# Redesigning a nanobody against a sigma-70 region 2 domain

Our target was the RNA polymerase sigma-70 region 2 domain-containing protein from a Verrucomicrobiota bacterium.

Target sequence: MHTEATAAQPDVSELDLVKRCQQGDTTAFDELVTRYRTRIFGMIYNMVHNEQDAWDLAQDSFVKAWKSINRFRGKSSFYTRIYRIVMNVTIDWLRKKQVKGAGTEFGYERDDRLAAQETG

Starting nanobody, numbered sequentially along the chain: QVQLVESGGGLVQAGGSLRLSCAASGNISLLYNVGWYRQTPGSQRELVATIRTFADGSAGNTNYVDSVKGRFTISGDNAKNTVYLQMSSLKPEDTAVYYCNLRMLNYSSGEFENYWGQGTQVTVSS

Here is the predicted structure of the unmutated complex.
């Protein structure tokens, strides 16, 4: 209840970071990640109760935020956007887990195909 | 352009210890995972240990395959862009080529990319 509403309000430094991300400044995005990653992890952990899954979902959420950063118009805070992404990603993950097989296809299990291809 | 260089492999007697290093250079984003993998001839690479630095930028969440739990420790030094694998109580079955893997978001493409080192040989004699 209490944390999402208060964190939704943008401030000048956050809006500047988003604008810099839209101009291709990846250091600005790293700052957004640093600012929110612990809070995002905690939110997801309270939903999935598994540390590794929560880290994987947090990472996926930030990746999706980066991919869509150019669609951010500044009417709401970055936190409001990442919160919505987190909820969508986590609820979809929980739905897949109920249908079975979701945990075996995400994260490192998914990347074993890439590891087996070896380029080195 | 990201490059990984492993070091620290060698020949050691059973029960001994080795410390592997993986030094990364290039433009490295904060959205990454690092893993150590190992491979014997005729087999697929298998995951040994992973480390995530997502929480506070320090030593993050670590995972190990069951066969190395309690014997191997993965850690990082962000100031040196280096990840370590401390291997203790080594067994002959740990003999393999060990590879460092960096899975990192490429901001330009928006996709995760895998980077591999050339590998370092670990040989544990009985």
């Amino acid at each position: 209840m209490h944390t999402e509403a208060t964190a939704a309000q943008p401030d000048v430094s956050e809006l500047d970071l988003v604008k810099r991300c839209q101009q291709g400044d990846t250091t600005a995005f790293d700052e957004l990640v640093t600012r929110y990653r612990t809070r995002i992890f905690g939110m997801i952990y309270n939903m999935v109760h598994n540390e590794q899954d929560a880290w994987d979902l947090a990472q996926d959420s930030f990746v999706k935020a980066w991919k869509s950063i150019n669609r951010f118009r500044g009417k709401s805070s970055f936190y409001t956007r990442i919160y919505r992404i987190v909820m969508n990603v986590t609820i979809d993950w929980l739905r897949k887990k109920q249908v079975k097989g979701a945990g075996t296809e995400f994260g490192y299990e998914r990347d074993d195909r890439l590891a087996a291809q070896e380029t080195g | 352009q990201v490059q990984l260089v492993e070091s620290g492999g060698g020949l050691v007697q059973a029960g001994g210890s080795l410390r592997l290093s993986c030094a990364a250079s290039g433009n490295i984003s904060l959205l990454y995972n690092v893993g150590w993998y190992r491979q014997t001839p005729g087999s697929q690479r298998e995951l040994v240990a992973t480390i995530r630095t997502f929480a506070d930028g320090s030593a993050g969440n670590t995972n190990y395959v069951d066969s190395v739990k309690g014997r191997f420790t993965i850690s990082g030094d962000n100031a040196k862009n280096t990840v370590y694998l401390q291997m203790s109580s080594l067994k002959p079955e740990d003999t393999a080529v060990y590879y460092c893997n960096l899975r990192m978001l490429n901001y330009s493409s928006g996709e995760f990319e895998n980077y591999w080192g050339q590998g370092t040989q670990v040989t544990v004699s009985s």

All structures and binding effects here were predicted by a model, so experiments might tell a different story.

## 1. Y32E/F112Y

We began with Y32E in CDR1 and F112Y in CDR3, and predicted affinity fell below that of the start. The binder's Tyr32 had only grazed target Gln59, while Phe112 had rested against target Gln59 and Val63. The new design could not be placed reliably, so we had no contacts to explain the loss.

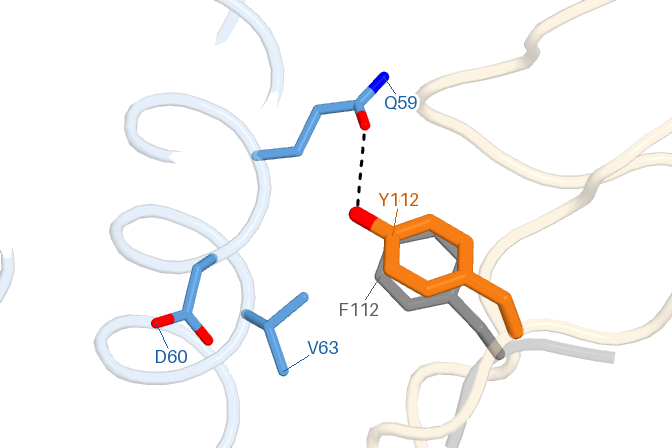
F112Y near target Gln59, Asp60 and Val63, with the old side chain gray, the new one orange and target residues blue. The close-ups each come from a single predicted structure, whose polar contacts are dashed; some don't hold up in repeat predictions, and the text doesn't count them.

## 2. R52W/R103N

With R52W in CDR2 and R103N in CDR3, computed binding hardly changed. The binder's Arg52 had formed a salt bridge with target Asp56 and leaned on Trp55. In a shifted pose, tryptophan lay against both and reached target Gln59, perhaps making up in surface what it lost in charge. Binder position 103 stayed marginal, and we kept the starting design.

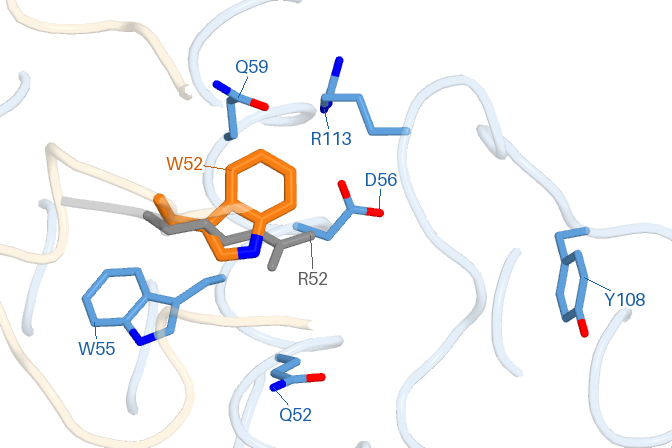
R52W among target Trp55, Asp56 and Gln59.

## 3. S29D/F112I

The pair S29D/F112I ranked worse and gave no dependable pose. In CDR1, Ser29 had sat near target Asp30, where another acid might be repelled. In CDR3, branched isoleucine may have fitted target Gln59 and Val63 less well than a flat ring.

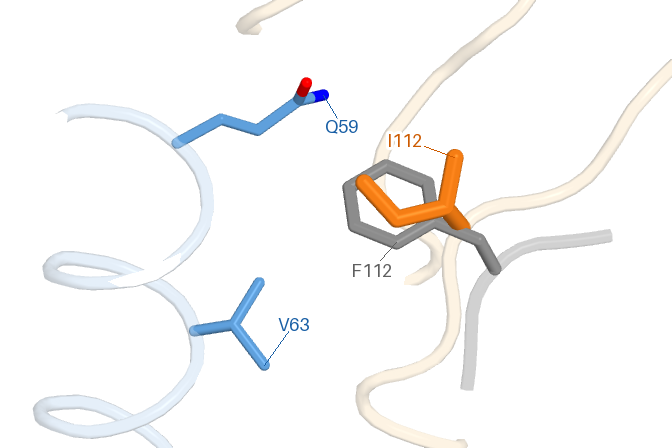
F112I beside target Gln59 and Val63.

## 4. F54Y/L105V

Computed binding went down with F54Y/L105V. Phe54 in CDR2 had nestled among target Val33, Arg37, Trp55 and Gln59, and Leu105 in CDR3 had touched target Val63. A hydroxyl can be costly to bury, and valine has less reach than leucine, but the uncertain pose left both explanations tentative.

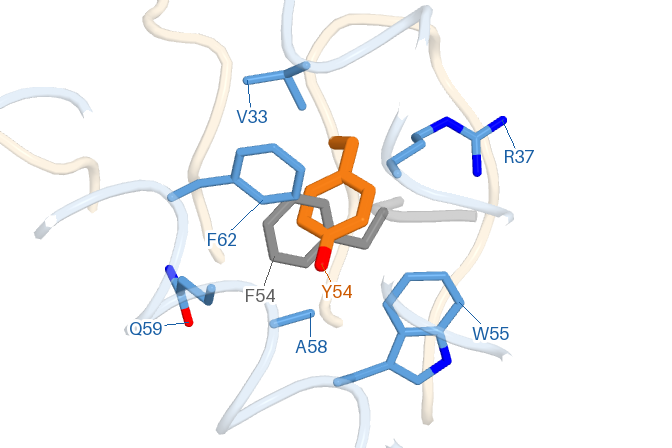
F54Y among target Val33, Arg37, Trp55 and Gln59.

## 5. L31K/N33Q

Two CDR1 substitutions, L31K/N33Q, were together expected to hurt. Lysine brought a charge where leucine had met the target's hydrophobic Val33 and Phe62, and glutamine lengthened a side chain that had hydrogen-bonded to target Gln59. Either might have spoiled the fit, though no trustworthy pose emerged.

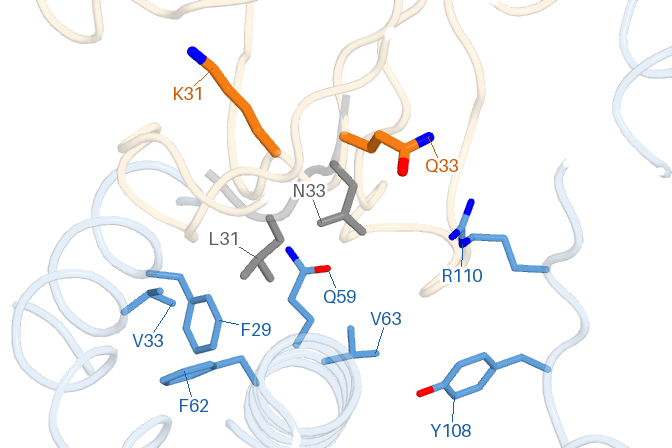
L31K/N33Q near target Val33, Gln59 and Phe62.

## 6. N33L/A55D

Next came N33L/A55D, which ranked worse. Leucine could not supply the hydrogen bond from binder Asn33 to target Gln59. Aspartate in CDR2 might have suited target Arg37, which Ala55 had brushed, but the complex was too uncertain to tell.

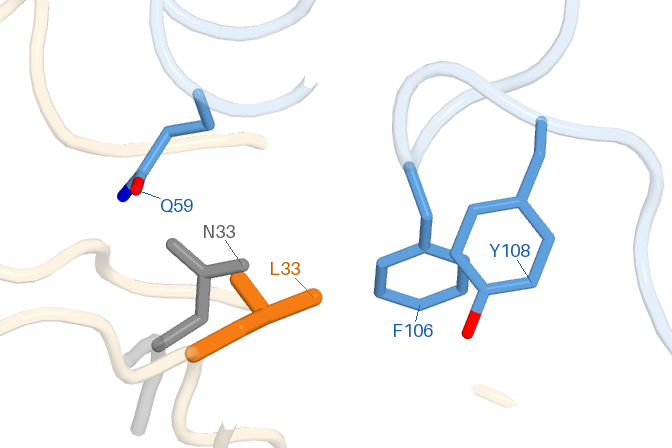
N33L beside target Gln59, Phe106 and Tyr108.

## 7. L30I/T50V

With L30I/T50V, predicted affinity rose sharply, making this the best design so far. In CDR1, Ile30 lost leucine's backbone hydrogen bond to target Asp30 but stayed against it and reached target Val33, which binder Leu31 released. In CDR2, Val50 met target Tyr108 as threonine had, with a methyl replacing the hydroxyl.

The pose shifted, bringing binder Arg103 onto that tyrosine too. Better matching of nonpolar surfaces was a plausible reason, although neither substitution could take the credit alone.

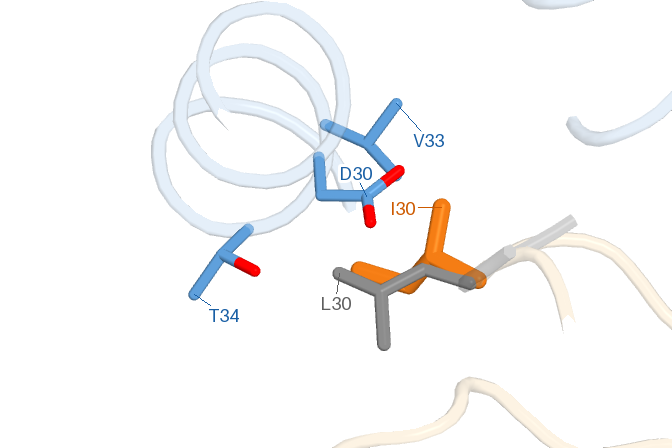
L30I beside target Asp30, Val33 and Thr34.

## 8. R52Y/F112Y

On that new background, R52Y/F112Y ranked far worse. Binder position 52 traded its salt bridge to target Asp56, and its packing there and on Trp55 and Tyr108, for contact with target Gln52. As the nanobody shifted, its Tyr112 only skimmed target Gln59 and missed Val63. Unlike the earlier tryptophan, Tyr52 seemed to offer little in return for the lost charge.

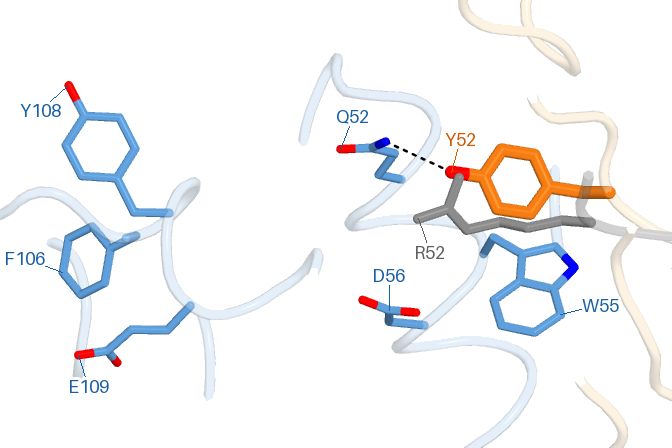
R52Y near target Gln52, Trp55, Asp56 and Tyr108.

## 9. I30R/Y107V

Predicted affinity fell steeply with I30R/Y107V, and the model found no convincing placement. Tyr107 in CDR3 had covered target Thr26, Phe29 and Trp66 and hydrogen-bonded to Asp30, a job valine was probably too small and nonpolar to do. In CDR1, arginine might have paired with target Asp30, but it replaced isoleucine's hydrophobic contact with target Val33.

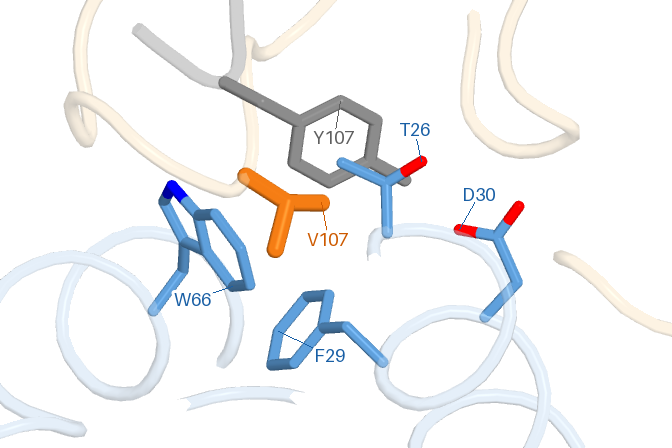
Y107V laid onto the earlier design's pose, with target Thr26, Phe29, Asp30 and Trp66.

## 10. L105F/F112Y

The CDR3 pair L105F/F112Y ranked better and was carried forward. Phe105 kept leucine's contacts with target Val63 and Trp66 and extended to Lys67. The binder's Tyr112 stayed on target Val63 and hydrogen-bonded to Gln59, while binder Asn33 lost its own bond to that glutamine. In the adjusted pose, binder Phe54 also reached target Ala58 and Phe62.

We had already seen F112Y in two designs that ranked worse, a reminder that a pair's outcome need not describe either member.

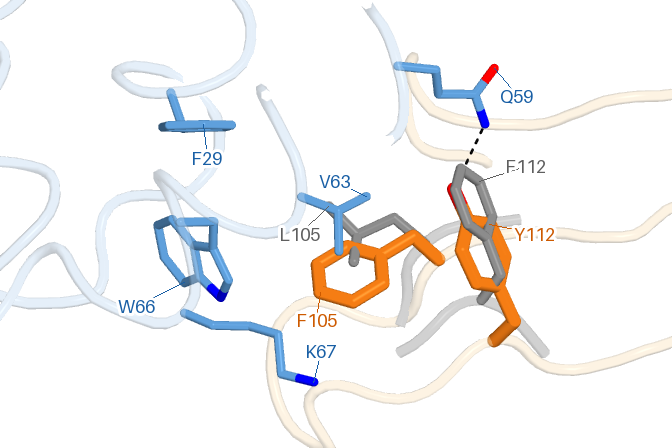
L105F/F112Y against target Gln59, Val63, Trp66 and Lys67.

## 11. D56Y/Y107G

D56Y/Y107G was expected to hurt badly. The binder's own Asp56, in CDR2, had made a salt bridge with target Arg37, which tyrosine scarcely reached. Glycine at binder position 107 preserved the backbone hydrogen bond to target Trp66 but surrendered all the ring's packing and the bond to target Asp30. Side-chain anchors in two loops thus went at once, which probably explained the size of the drop.

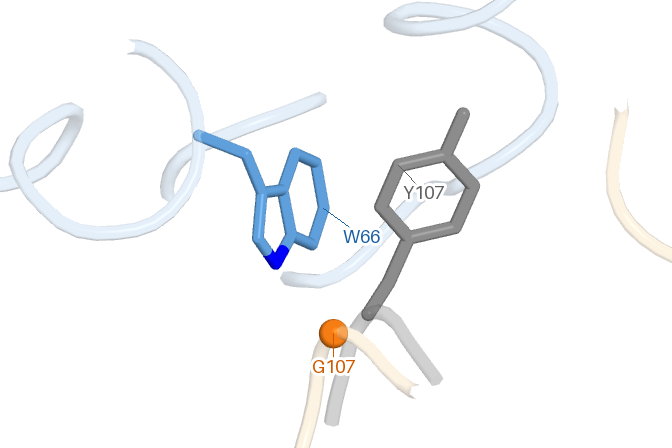
Y107G beside target Trp66, with the old binder laid onto the new pose.

## 12. A59R/F105E

Computed binding went far down for A59R/F105E, leaving no reliable structure. Glutamate in CDR3 probably suited the nonpolar surfaces of target Val63 and Trp66 poorly, even with Lys67 nearby. In CDR2, bulky arginine may have disturbed the backbone hydrogen bond from Ala59 to target Trp55.

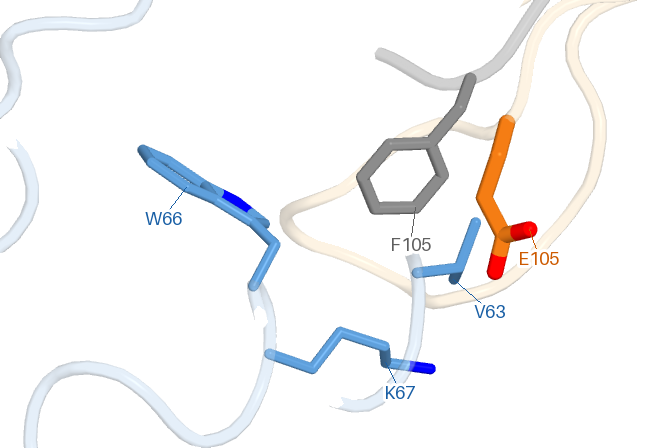
F105E laid onto the earlier design's pose, with target Val63, Trp66 and Lys67.

## 13. S58G/F105L

The design carrying S58G/F105L ranked far worse. In CDR2, glycine lost serine's contact with target Trp55, while the restored Leu105 in CDR3 held only target Val63. The binder moved and regained a hydrogen bond to target Gln59 and a salt bridge to Lys67, apparently without making up the difference. This fitted a preference for phenylalanine at 105, though glycine could also have loosened CDR2.

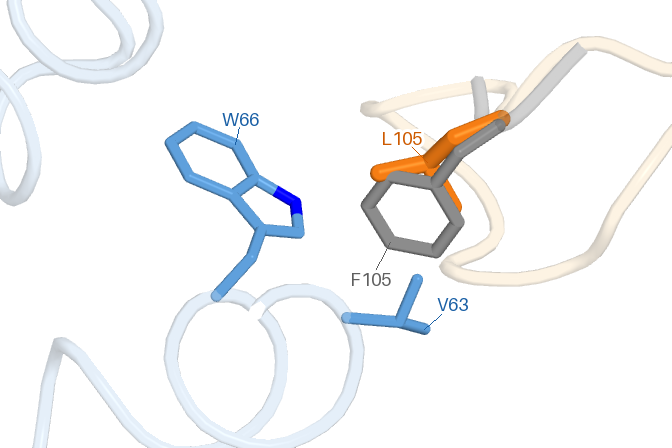
F105L near target Val63 and Trp66, with the old binder laid onto the new pose.

## 14. Y32R/N101H

Predicted affinity rose with Y32R/N101H, and this became the best design so far. Arg32 in CDR1 only brushed target Gln59, as tyrosine had, and position 101 in CDR3 made no lasting target contact before or after. Binder Val50 returned to target Tyr108, but the substituted residues' own contacts did not explain the gain.

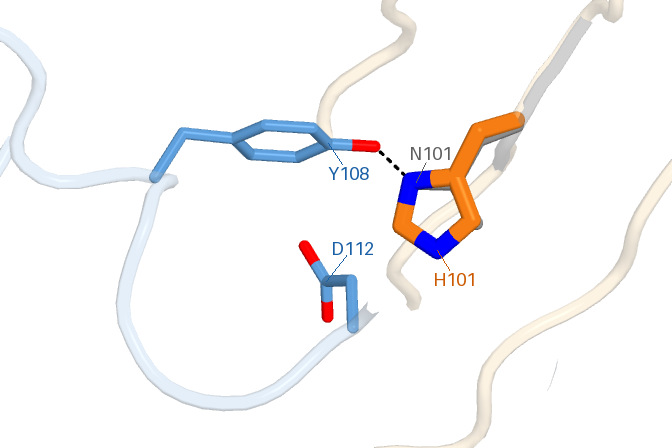
N101H with target Tyr108 and Asp112, the old binder laid onto the new pose.

## 15. V34I/F54S

V34I/F54S sent computed binding down. Position 34 in CDR1 had no persistent target contact either way. The binder's Phe54, however, had lain among target Val33, Arg37, Trp55, Ala58, Gln59 and Phe62, and serine retained only Arg37. Uncovering that largely hydrophobic patch was the likelier cause, despite new hydrogen bonds elsewhere to target Gln59.

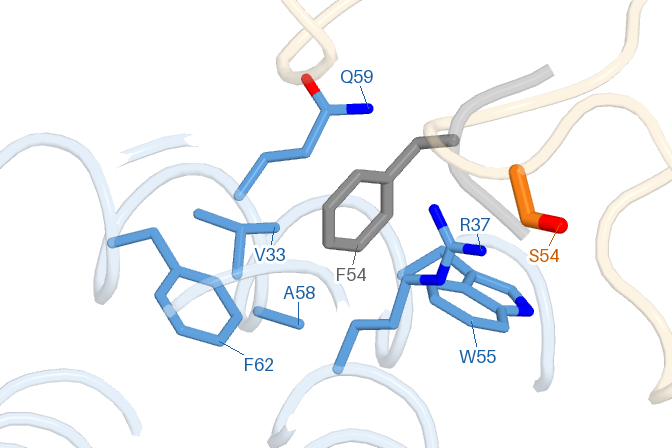
F54S among target Val33, Arg37, Trp55 and Phe62.

## 16. F54Q/H101K

With F54Q/H101K, the design ranked worse. The binder's Gln54 kept the backbone hydrogen bond to target Arg37, added one to the backbone of target Trp55, and lay against Trp55 and Gln59. Yet it missed target Val33, Ala58 and Phe62, suggesting that polar bonding could not replace the ring. Binder Lys101 made no stable target contact, though an indirect effect remained possible.

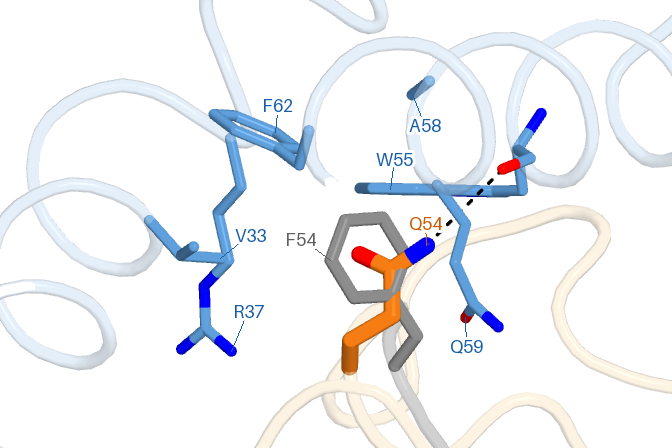
F54Q among target Arg37, Trp55, Gln59 and Phe62.

## 17. F105I/N114Y

The CDR3 substitutions F105I/N114Y lowered predicted affinity. Isoleucine held target Val63 but let go of Trp66 and Lys67, and binder Tyr112 slipped off that valine. The binder's new Tyr114 found target Leu114, which apparently did not compensate.

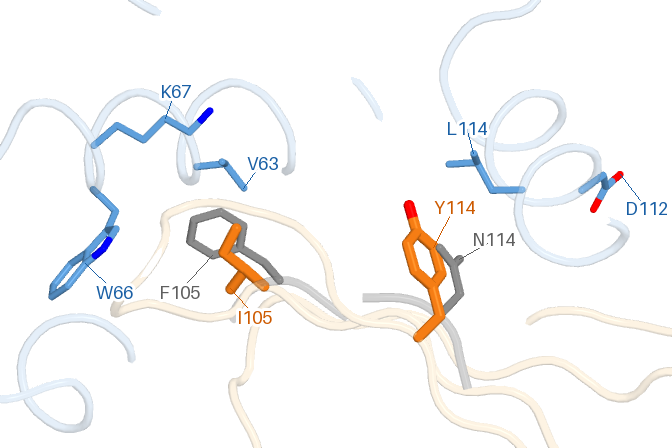
F105I/N114Y near target Val63, Trp66, Lys67 and Leu114.

## What the predictions favored

Design 14 was the best overall. It carried L30I/Y32R/T50V/N101H/L105F/F112Y, ranked far better than the start, and had a confidently predicted interface.

Final sequence: QVQLVESGGGLVQAGGSLRLSCAASGNISILRNVGWYRQTPGSQRELVAVIRTFADGSAGNTNYVDSVKGRFTISGDNAKNTVYLQMSSLKPEDTAVYYCHLRMFNYSSGEYENYWGQGTQVTVSS

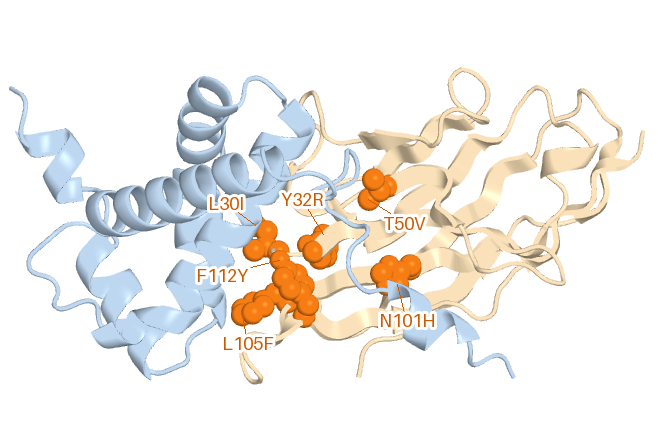
The final complex, with the target pale blue, the binder pale orange and side chains that differ from the start as orange spheres.

So what did this target want? The predictions favored aromatic binder side chains along its helices: Phe54 in the patch around target Val33, Trp55 and Phe62, Phe105 across target Val63, Trp66 and Lys67, and Tyr107 against target Phe29, Asp30 and Trp66. Around these, they favored aliphatic residues, with Ile30 and Leu31 on target Val33, and Val50 on target Tyr108.

They also favored polar groups with matching partners. Binder Arg52, Asp56 and Arg103 paired with target Asp56, Arg37 and Asp111, respectively, although one design replaced both arginines with little change. Binder Asn33 and Tyr112 both hydrogen-bonded to target Gln59 in the final model.

The changes to avoid, by these predictions, were removing the rings at binder positions 54, 105 and 107, and putting charges at hydrophobic positions 30, 31 and 105. Because substitutions always came in pairs, each of these preferences remained an inference.